# Point mutations in a minibinder against an Alcaligenaceae blue-light sensor

The binder covered a stretch of β-strand on the target, rich in hydrophobic side chains, along with neighbouring loops and helices. The target was an Alcaligenaceae protein annotated as "Sensors of blue-light using FAD", possibly a single domain of it. Structures and outcomes were all computed rather than measured, so the effects on binding may not hold in reality.

Target sequence: MQDPFGDPLPASAANKNYLMLVSVSKDNAKAIQNVLTNLKETVDKNAWPLWVDSKGLGVFIKTDLVAGEIRHAAFQGVAGDFTDIKDALVVEVGPDWYASDDSPMKNWLTAHVGAPSVPPLDSRLKRRKGGPKRA

Starting binder, 84 residues: MSEEEIIEKGVDAAVKEMKKIFKELYPEVEVTEEEIRKAAREDALPDRLEQMKNNGIPLSSLPIVFRNQAYLVVLIVLEKVAKR

Predicted structure:
């Protein structure tokens, strides 16, 4: 976020937390490896892959870049034809998250975002059709 | 549990997952368990521990982490095999 007064400061913008998902239509380990390398080199040296296989990549990122810059950097200079890329998504991770207790996602999110949003004692689900009964 | 025991469980988890990946995706590639374990311990583990520290992830999570990221270590082994 830039200061609108005077010269733009090179001061660090606040870091934001992101989830990036990449999927391919055919197995393409080289493209996936290159995407992760680009992220680590230009976006977040500590980019944290949640899962990686021949069909895709899920990665958490902490950076002062915006989502569009992350996507651009991830695919910059990747060799080969990207017609095999089925989809790519970058979203900012907010404070309202939940993951299973034994999920690797929980480890990263706890460390970088904060505590998960557990169901409250007065859950709104109790007032919705088919919701769980109050204990 | 000592740090050494957690590290060994992590390496074991990575090796187990890597063997599964080789069997399913690269059955034609000849690798030994010794080569797989060496890559996990020597080529991947130091960076993994550093990345966990930098991301605030406790050492006790290493077995889950290393299993979930095992494909990256498989790629390292594949590159080495191609150079043999």
């Amino acid at each position: 976020m830039q200061d609108p007064f005077g010269d733009p400061l090179p001061a660090s913008a606040a870091n934001k937390n992101y989830l990036m998902l990449v999927s391919v239509s055919k197995d393409n380990a080289k493209a996936i490896q290159n995407v992760l390398t680009n992220l680590k080199e230009t976006v977040d040296k500590n980019a944290w892959p949640l899962w990686v296989d021949s069909k895709g990549l899920g990665v958490f990122i902490k950076t002062d870049l915006v989502a569009g810059e992350i996507r651009h950097a991830a695919f910059q200079g990747v060799a080969g034809d990207f017609t095999d890329i089925k989809d790519a998504l970058v979203v900012e991770v907010g404070p309202d998250w939940y993951a299973s207790d034994d999920s690797p996602m929980k480890n990263w999110l706890t460390a970088h975002v904060g505590a998960p949003s557990v169901p409250p004692l007065d859950s709104r689900l109790k007032r919705r059709k088919g919701g769980p009964k109050r204990a | 549990m000592s740090e050494e025991e957690i590290i060994e469980k992590g390496v074991d988890a990575a090796v187990k997952e890597m063997k599964k990946i080789f069997k399913e995706l690269y059955p034609e590639v000849e690798v030994t368990e010794e080569e797989i374990r060496k890559a996990a311990r020597e080529d991947a583990l130091p960076d993994r521990l550093e990345q966990m520290k930098n991301n605030g992830i406790p050492l006790s999570s290493l077995p889950i982490v290393f299993r979930n990221q095992a494909y990256l270590v498989v790629l390292i082994v594949l590159e080495k095999v191609a150079k043999r």

Each candidate was made from, and compared with, the incumbent, meaning the best design up to that point. Mutations were carried forward only where stated.

## 1. Q69K

Gln69, in binder helix 3, lay against target Pro49 and hydrogen-bonded to its backbone. With lysine there, the candidate ranked far worse. No reliable bound structure emerged, but lysine probably could not reproduce the amide's hydrogen bond and would have been costly to bury.

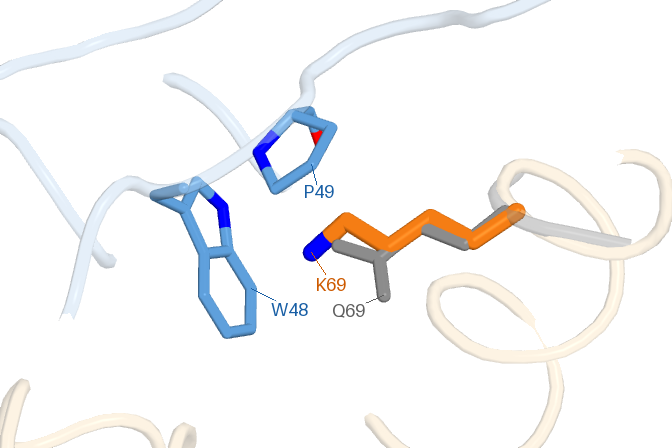
Q69K near target Trp48 and Pro49, with the old side chain in gray, the new one in orange and target residues in blue. In every panel, a dashed line is a polar contact in that particular model; only those that persist from model to model count as bonds in the text.

## 2. N55L

Asn55, in binder helix 2, hydrogen-bonded to target Trp108, His112 and the Asn46 backbone, and rested against Trp48, Trp108 and His112. Computed binding fell sharply with leucine, and the binder could not be placed with confidence. Leucine is similar in size but has no polar side-chain atoms, which suggested that the hydrogen bonds mattered.

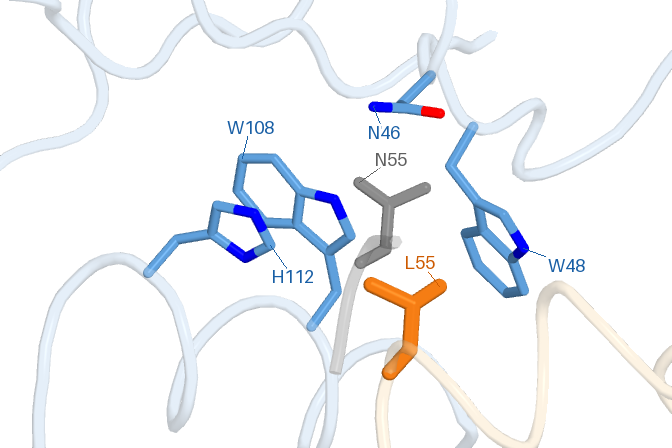
N55L among target Asn46, Trp48, Trp108 and His112.

## 3. Q69Y

Tyrosine replaced binder Gln69, the hydrogen-bond partner of the target's Pro49 backbone. The calculation disfavored the mutation and left the binding mode uncertain. Like lysine, tyrosine can donate a hydrogen bond, so glutamine's particular reach and shape seemed to count.

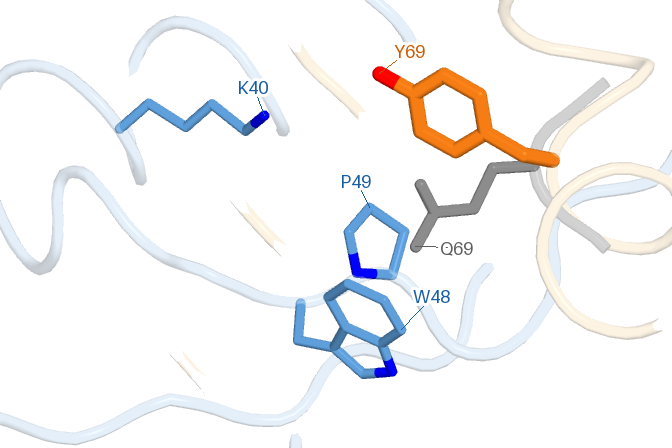
Q69Y with target Lys40, Trp48 and Pro49.

## 4. Y71W

Tyr71 of binder helix 3 covered target Val52, Asp53 and Ser54. Tryptophan was predicted to be neutral. The larger ring kept those contacts and also reached target Ala29, so extra aromatic surface apparently offered little here.

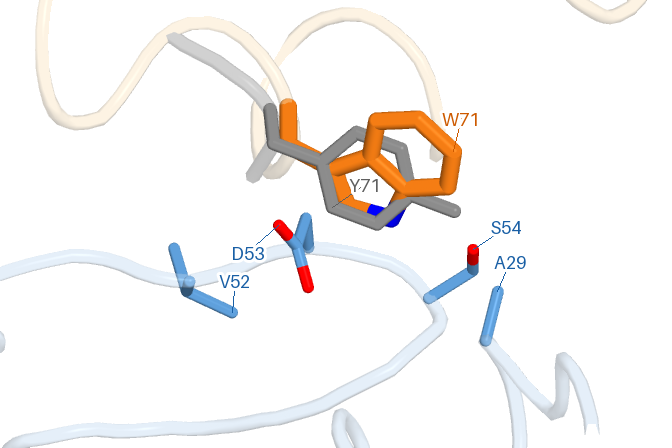
Y71W beside target Ala29, Val52, Asp53 and Ser54.

## 5. L75V

Further along binder helix 3, Leu75 touched Ala29 and Gln33 on a target helix. Shortening it to valine left computed binding about level. Valine retained only Gln33, implying that this position's contact with Ala29 was dispensable.

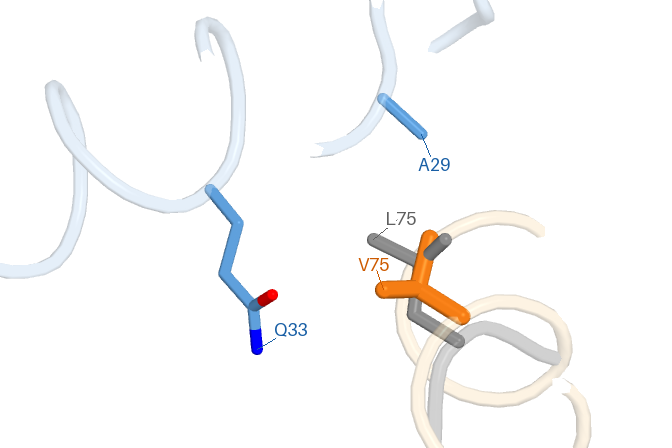
L75V facing target Ala29 and Gln33.

## 6. K80R

Lys80, late in binder helix 3, made no lasting contact with the target. The arginine candidate ranked about the same. Arginine made none either, and exchanging positive residues outside the interface presumably altered little.

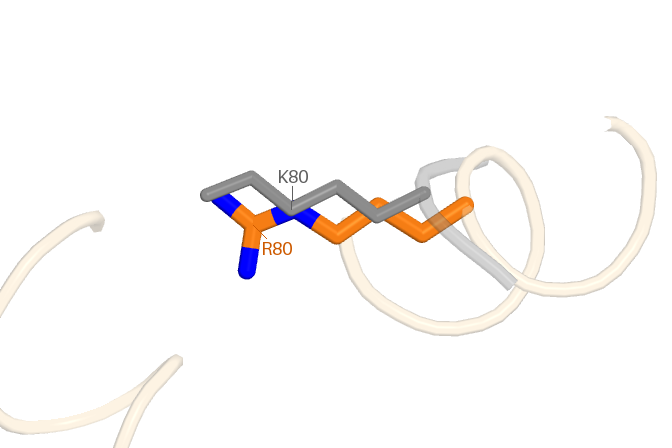
K80R, with no target residue near enough to draw.

## 7. L25R

Leu25, in binder helix 1, leaned on target Ser54. Arginine was expected neither to help nor to hurt. It formed a salt bridge with target Asp27 and a hydrogen bond to Ser54, but the cost of desolvating and ordering a long charged side chain may have cancelled their value.

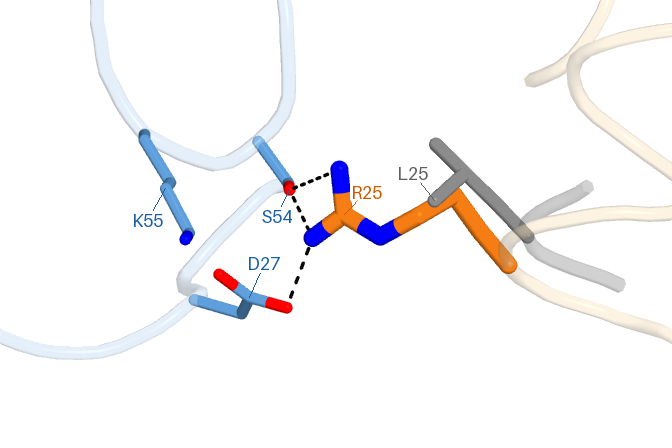
L25R near target Asp27, Ser54 and Lys55.

## 8. R48M

Arg48, in binder helix 2, had no stable partner on the target. The methionine candidate ranked better and became the incumbent. Methionine had no such partner either, so direct contacts did not explain the gain. Removing a positive charge near target Lys40 may have eased repulsion.

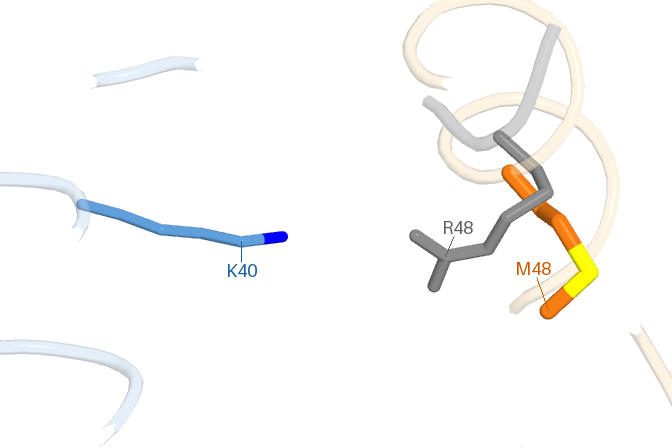
R48M with target Lys40.

## 9. D43E

Binder Asp43, also in helix 2, did not engage the target. Lengthening it to glutamate was predicted to be neutral. The charge was conserved and no contact appeared, which probably left the interface undisturbed.

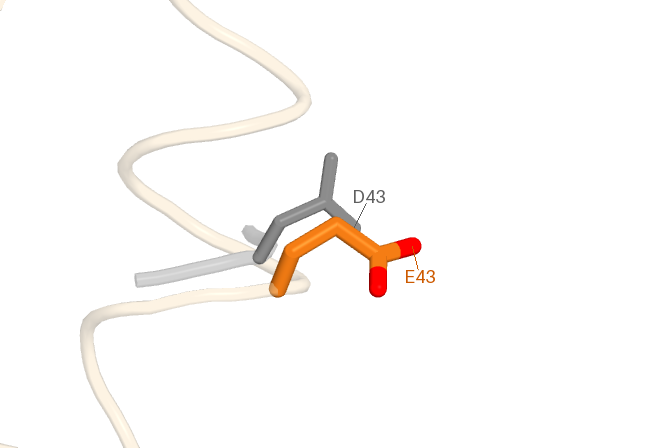
D43E, with no target residue within drawing range.

## 10. N55L

In the incumbent carrying R48M, binder Asn55 hydrogen-bonded to target Trp108 and the Asn46 backbone while touching Trp48 and Trp108. Leucine was strongly disfavored by the calculation and yielded no dependable complex. As in candidate 2, loss of the amide was the likely cause.

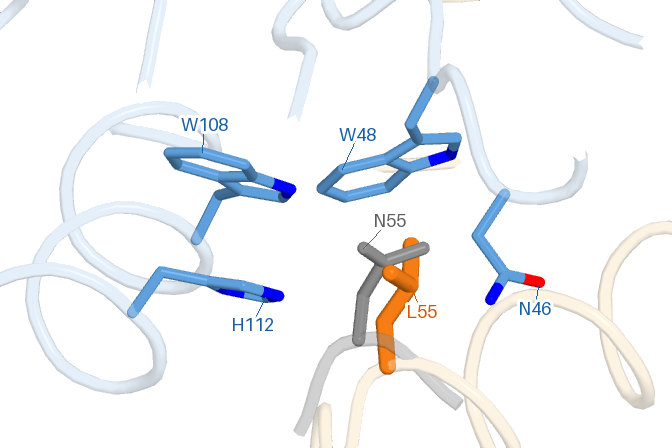
N55L alongside target Asn46, Trp48, Trp108 and His112.

## 11. L72I

Leu72, in binder helix 3, sat on the hydrophobic target residues Leu36 and Val52. Computed binding hardly moved with isoleucine. It kept these contacts and added target Pro49, while binder Gln51 regained a hydrogen bond to the target's Lys45 backbone. The patch appeared to accept either isomer.

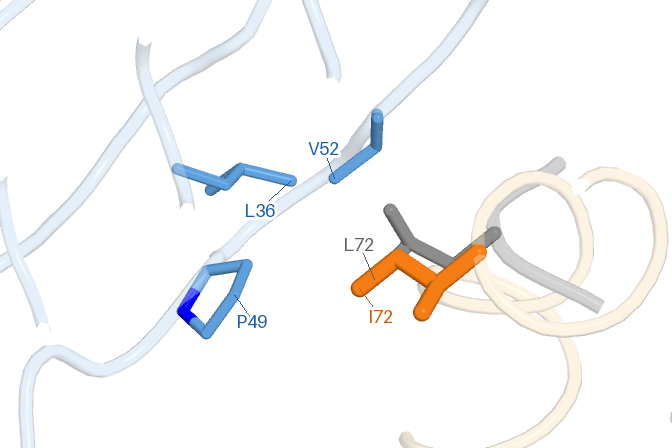
L72I against target Leu36, Pro49 and Val52.

## 12. I57V

From the loop between binder helices 2 and 3, Ile57 contacted target Trp48, Asn107 and Trp108. Valine was predicted to be deleterious. One carbon shorter, it reached only Trp48, suggesting that isoleucine's full length was needed to span the gap between the target's strand and helix.

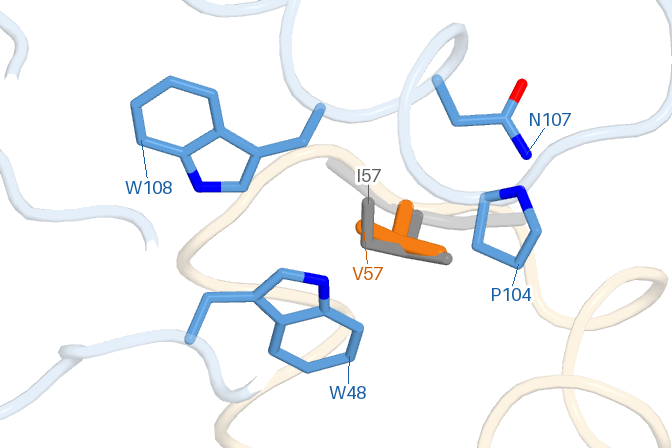
I57V with target Trp48, Pro104, Asn107 and Trp108.

## 13. P58D

Pro58, in the same binder loop, rested on target Asn107. Substituting aspartate left the ranking essentially unchanged. Aspartate held no persistent contact, and binder Asn55 stopped packing against target Trp48, so neither interaction seemed decisive.

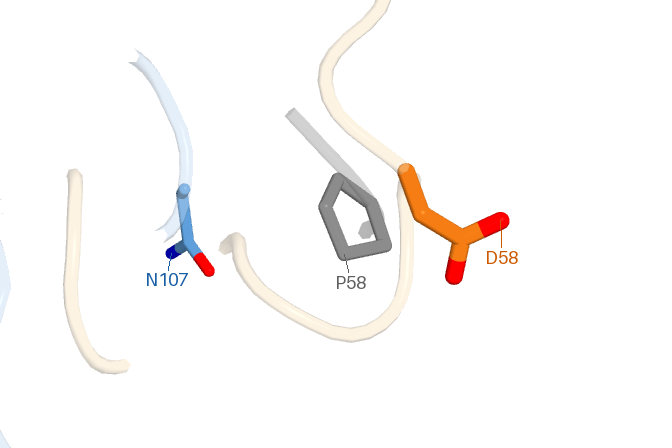
P58D next to target Asn107.

## 14. L25S

In the incumbent, binder Leu25 only grazed target Asp27 and Ser54. The calculation was indifferent to serine, which did not engage the target. Together with the arginine result, this pointed to a tolerant position at the rim.

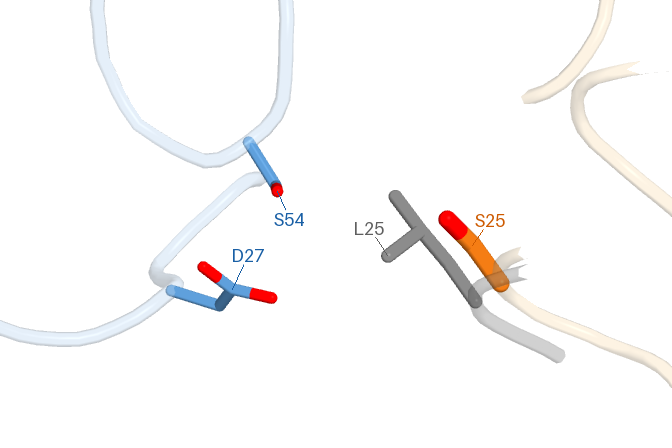
L25S near target Asp27 and Ser54.

## 15. A40I

Ala40, in binder helix 2, lay away from the target. With isoleucine, computed binding rose greatly, and the mutation joined R48M in the incumbent.

Ile40 made no direct contact, but the interface shifted. Binder Gln51 and Asn68 gained hydrogen bonds to the backbones of target Lys45 and Leu50, respectively, and binder Ile57 reached target Pro104, while binder Ser61 lost its bond to target Asn107. The larger side chain may have improved the binder's internal packing and so adjusted how its helices met the target.

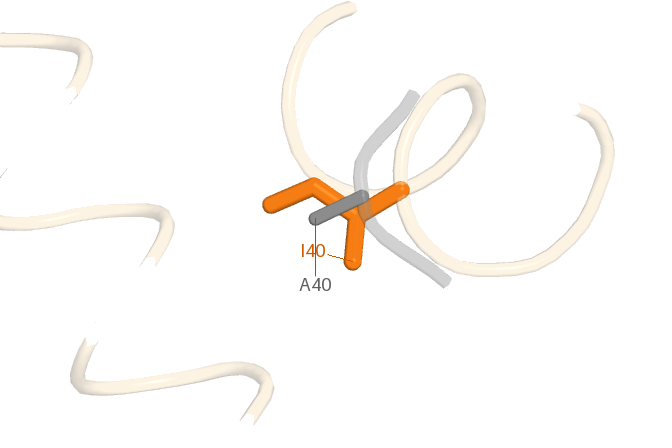
A40I, with no target residue close enough to show.

## 16. Q51F

Gln51, in binder helix 2, hydrogen-bonded to the target's Lys45 backbone and lay against target Trp48. Phenylalanine was expected to hurt severely, and no trustworthy bound arrangement was found. Its rigid ring cannot supply that hydrogen bond and may also have crowded the target loop.

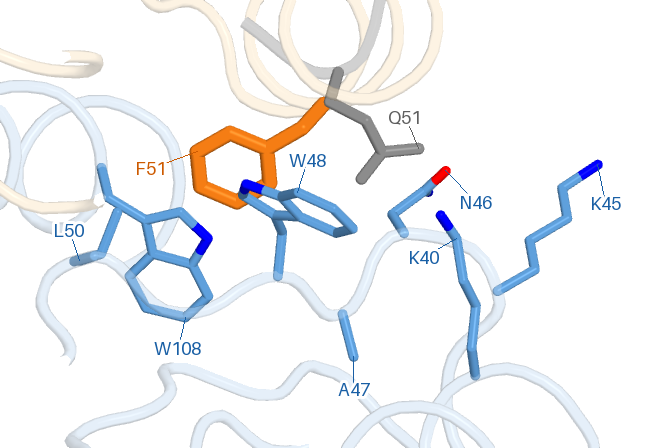
Q51F with nearby target residues including Lys40, Lys45, Asn46 and Trp48.

## 17. Y71L

Binder Tyr71 now touched target Ala29, Val52, Asp53 and Ser54. Leucine was favored by the calculation and was carried forward with R48M and A40I. It met the same residues, so the contacts alone did not account for the improvement. Since tryptophan had been neutral in an earlier background, a compact aliphatic group perhaps fitted more comfortably than either ring.

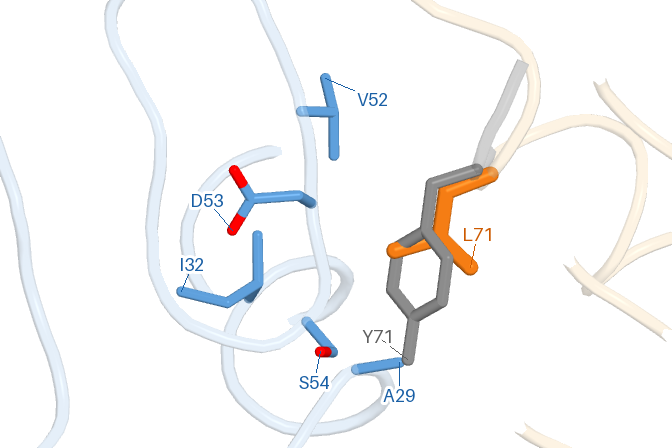
Y71L beside target Ala29, Ile32, Val52, Asp53 and Ser54.

## 18. N55L

Binder Asn55 still lay against target Trp48 and Trp108, hydrogen-bonding to the latter and to the target's Asn46 backbone. The leucine candidate ranked far worse, with no well-defined placement on the target. Gains elsewhere evidently could not make up for the missing amide.

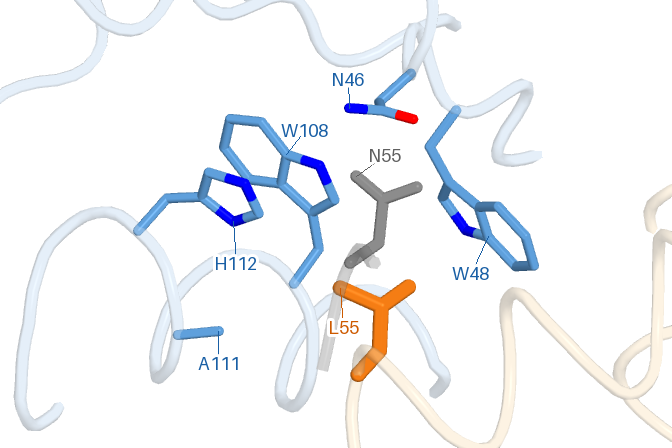
N55L among target Asn46, Trp48, Trp108, Ala111 and His112.

## 19. Y26K

Tyr26, in the loop after binder helix 1, brushed target Ala29. Computed binding went down with lysine. The new side chain held no contact, although binder Met48 came to touch target Trp48. These small changes did not explain the drop; the ring may have supported the binder's own fold.

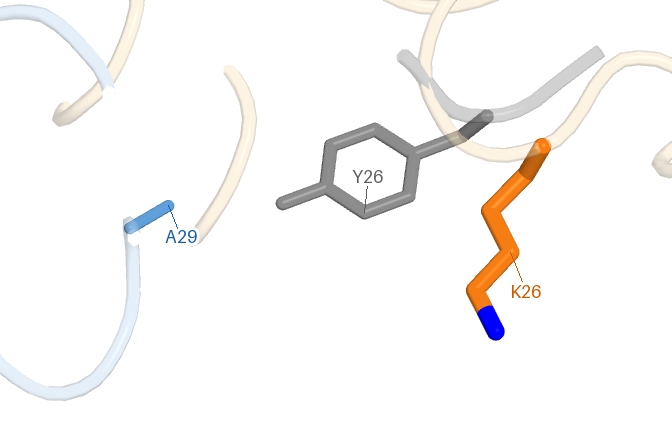
Y26K near target Ala29.

## The final design and what the predictions favored

The best design was A40I+R48M+Y71L. It ranked far better than the start, and its interface was predicted with confidence.

Final sequence: MSEEEIIEKGVDAAVKEMKKIFKELYPEVEVTEEEIRKAIREDALPDMLEQMKNNGIPLSSLPIVFRNQALLVVLIVLEKVAKR

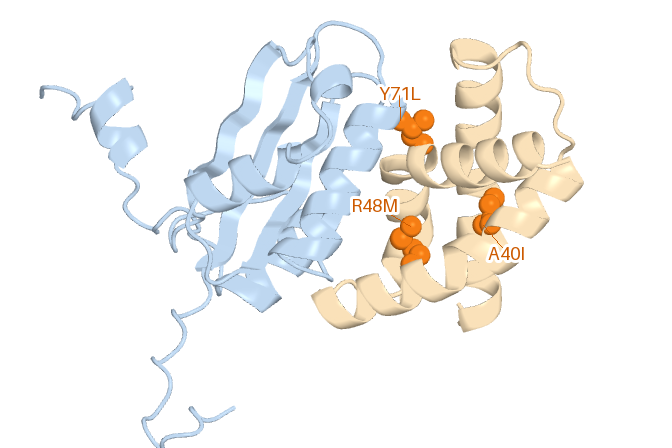
The final complex, with the target in pale blue, the binder in pale orange and the side chains that differ from the start as orange spheres.

The predictions favored neutral amides at binder positions 51, 55 and 69, hydrogen-bonded to the target backbone at Lys45, Asn46 and Pro49, respectively. Binder Asn68 extended this pattern to target Leu50 and Val52, although it was never varied.

Around these polar anchors, the calculation preferred well-fitted aliphatic side chains: isoleucine over valine at binder position 57, against target Trp48 and Trp108, and leucine over tyrosine at binder position 71. Binder positions 72 and 75 tolerated similar aliphatic residues, while 25 and 58 accepted polar ones. Isoleucine at binder position 40 and methionine at 48 were predicted to be beneficial without steadily touching the target.

Extra contacts, even a salt bridge at the rim, did not by themselves raise computed binding. The changes to avoid in the binder, by these predictions, were replacing the anchoring amides with hydrophobic, aromatic or charged groups, shortening Ile57, and exchanging Tyr26 for lysine.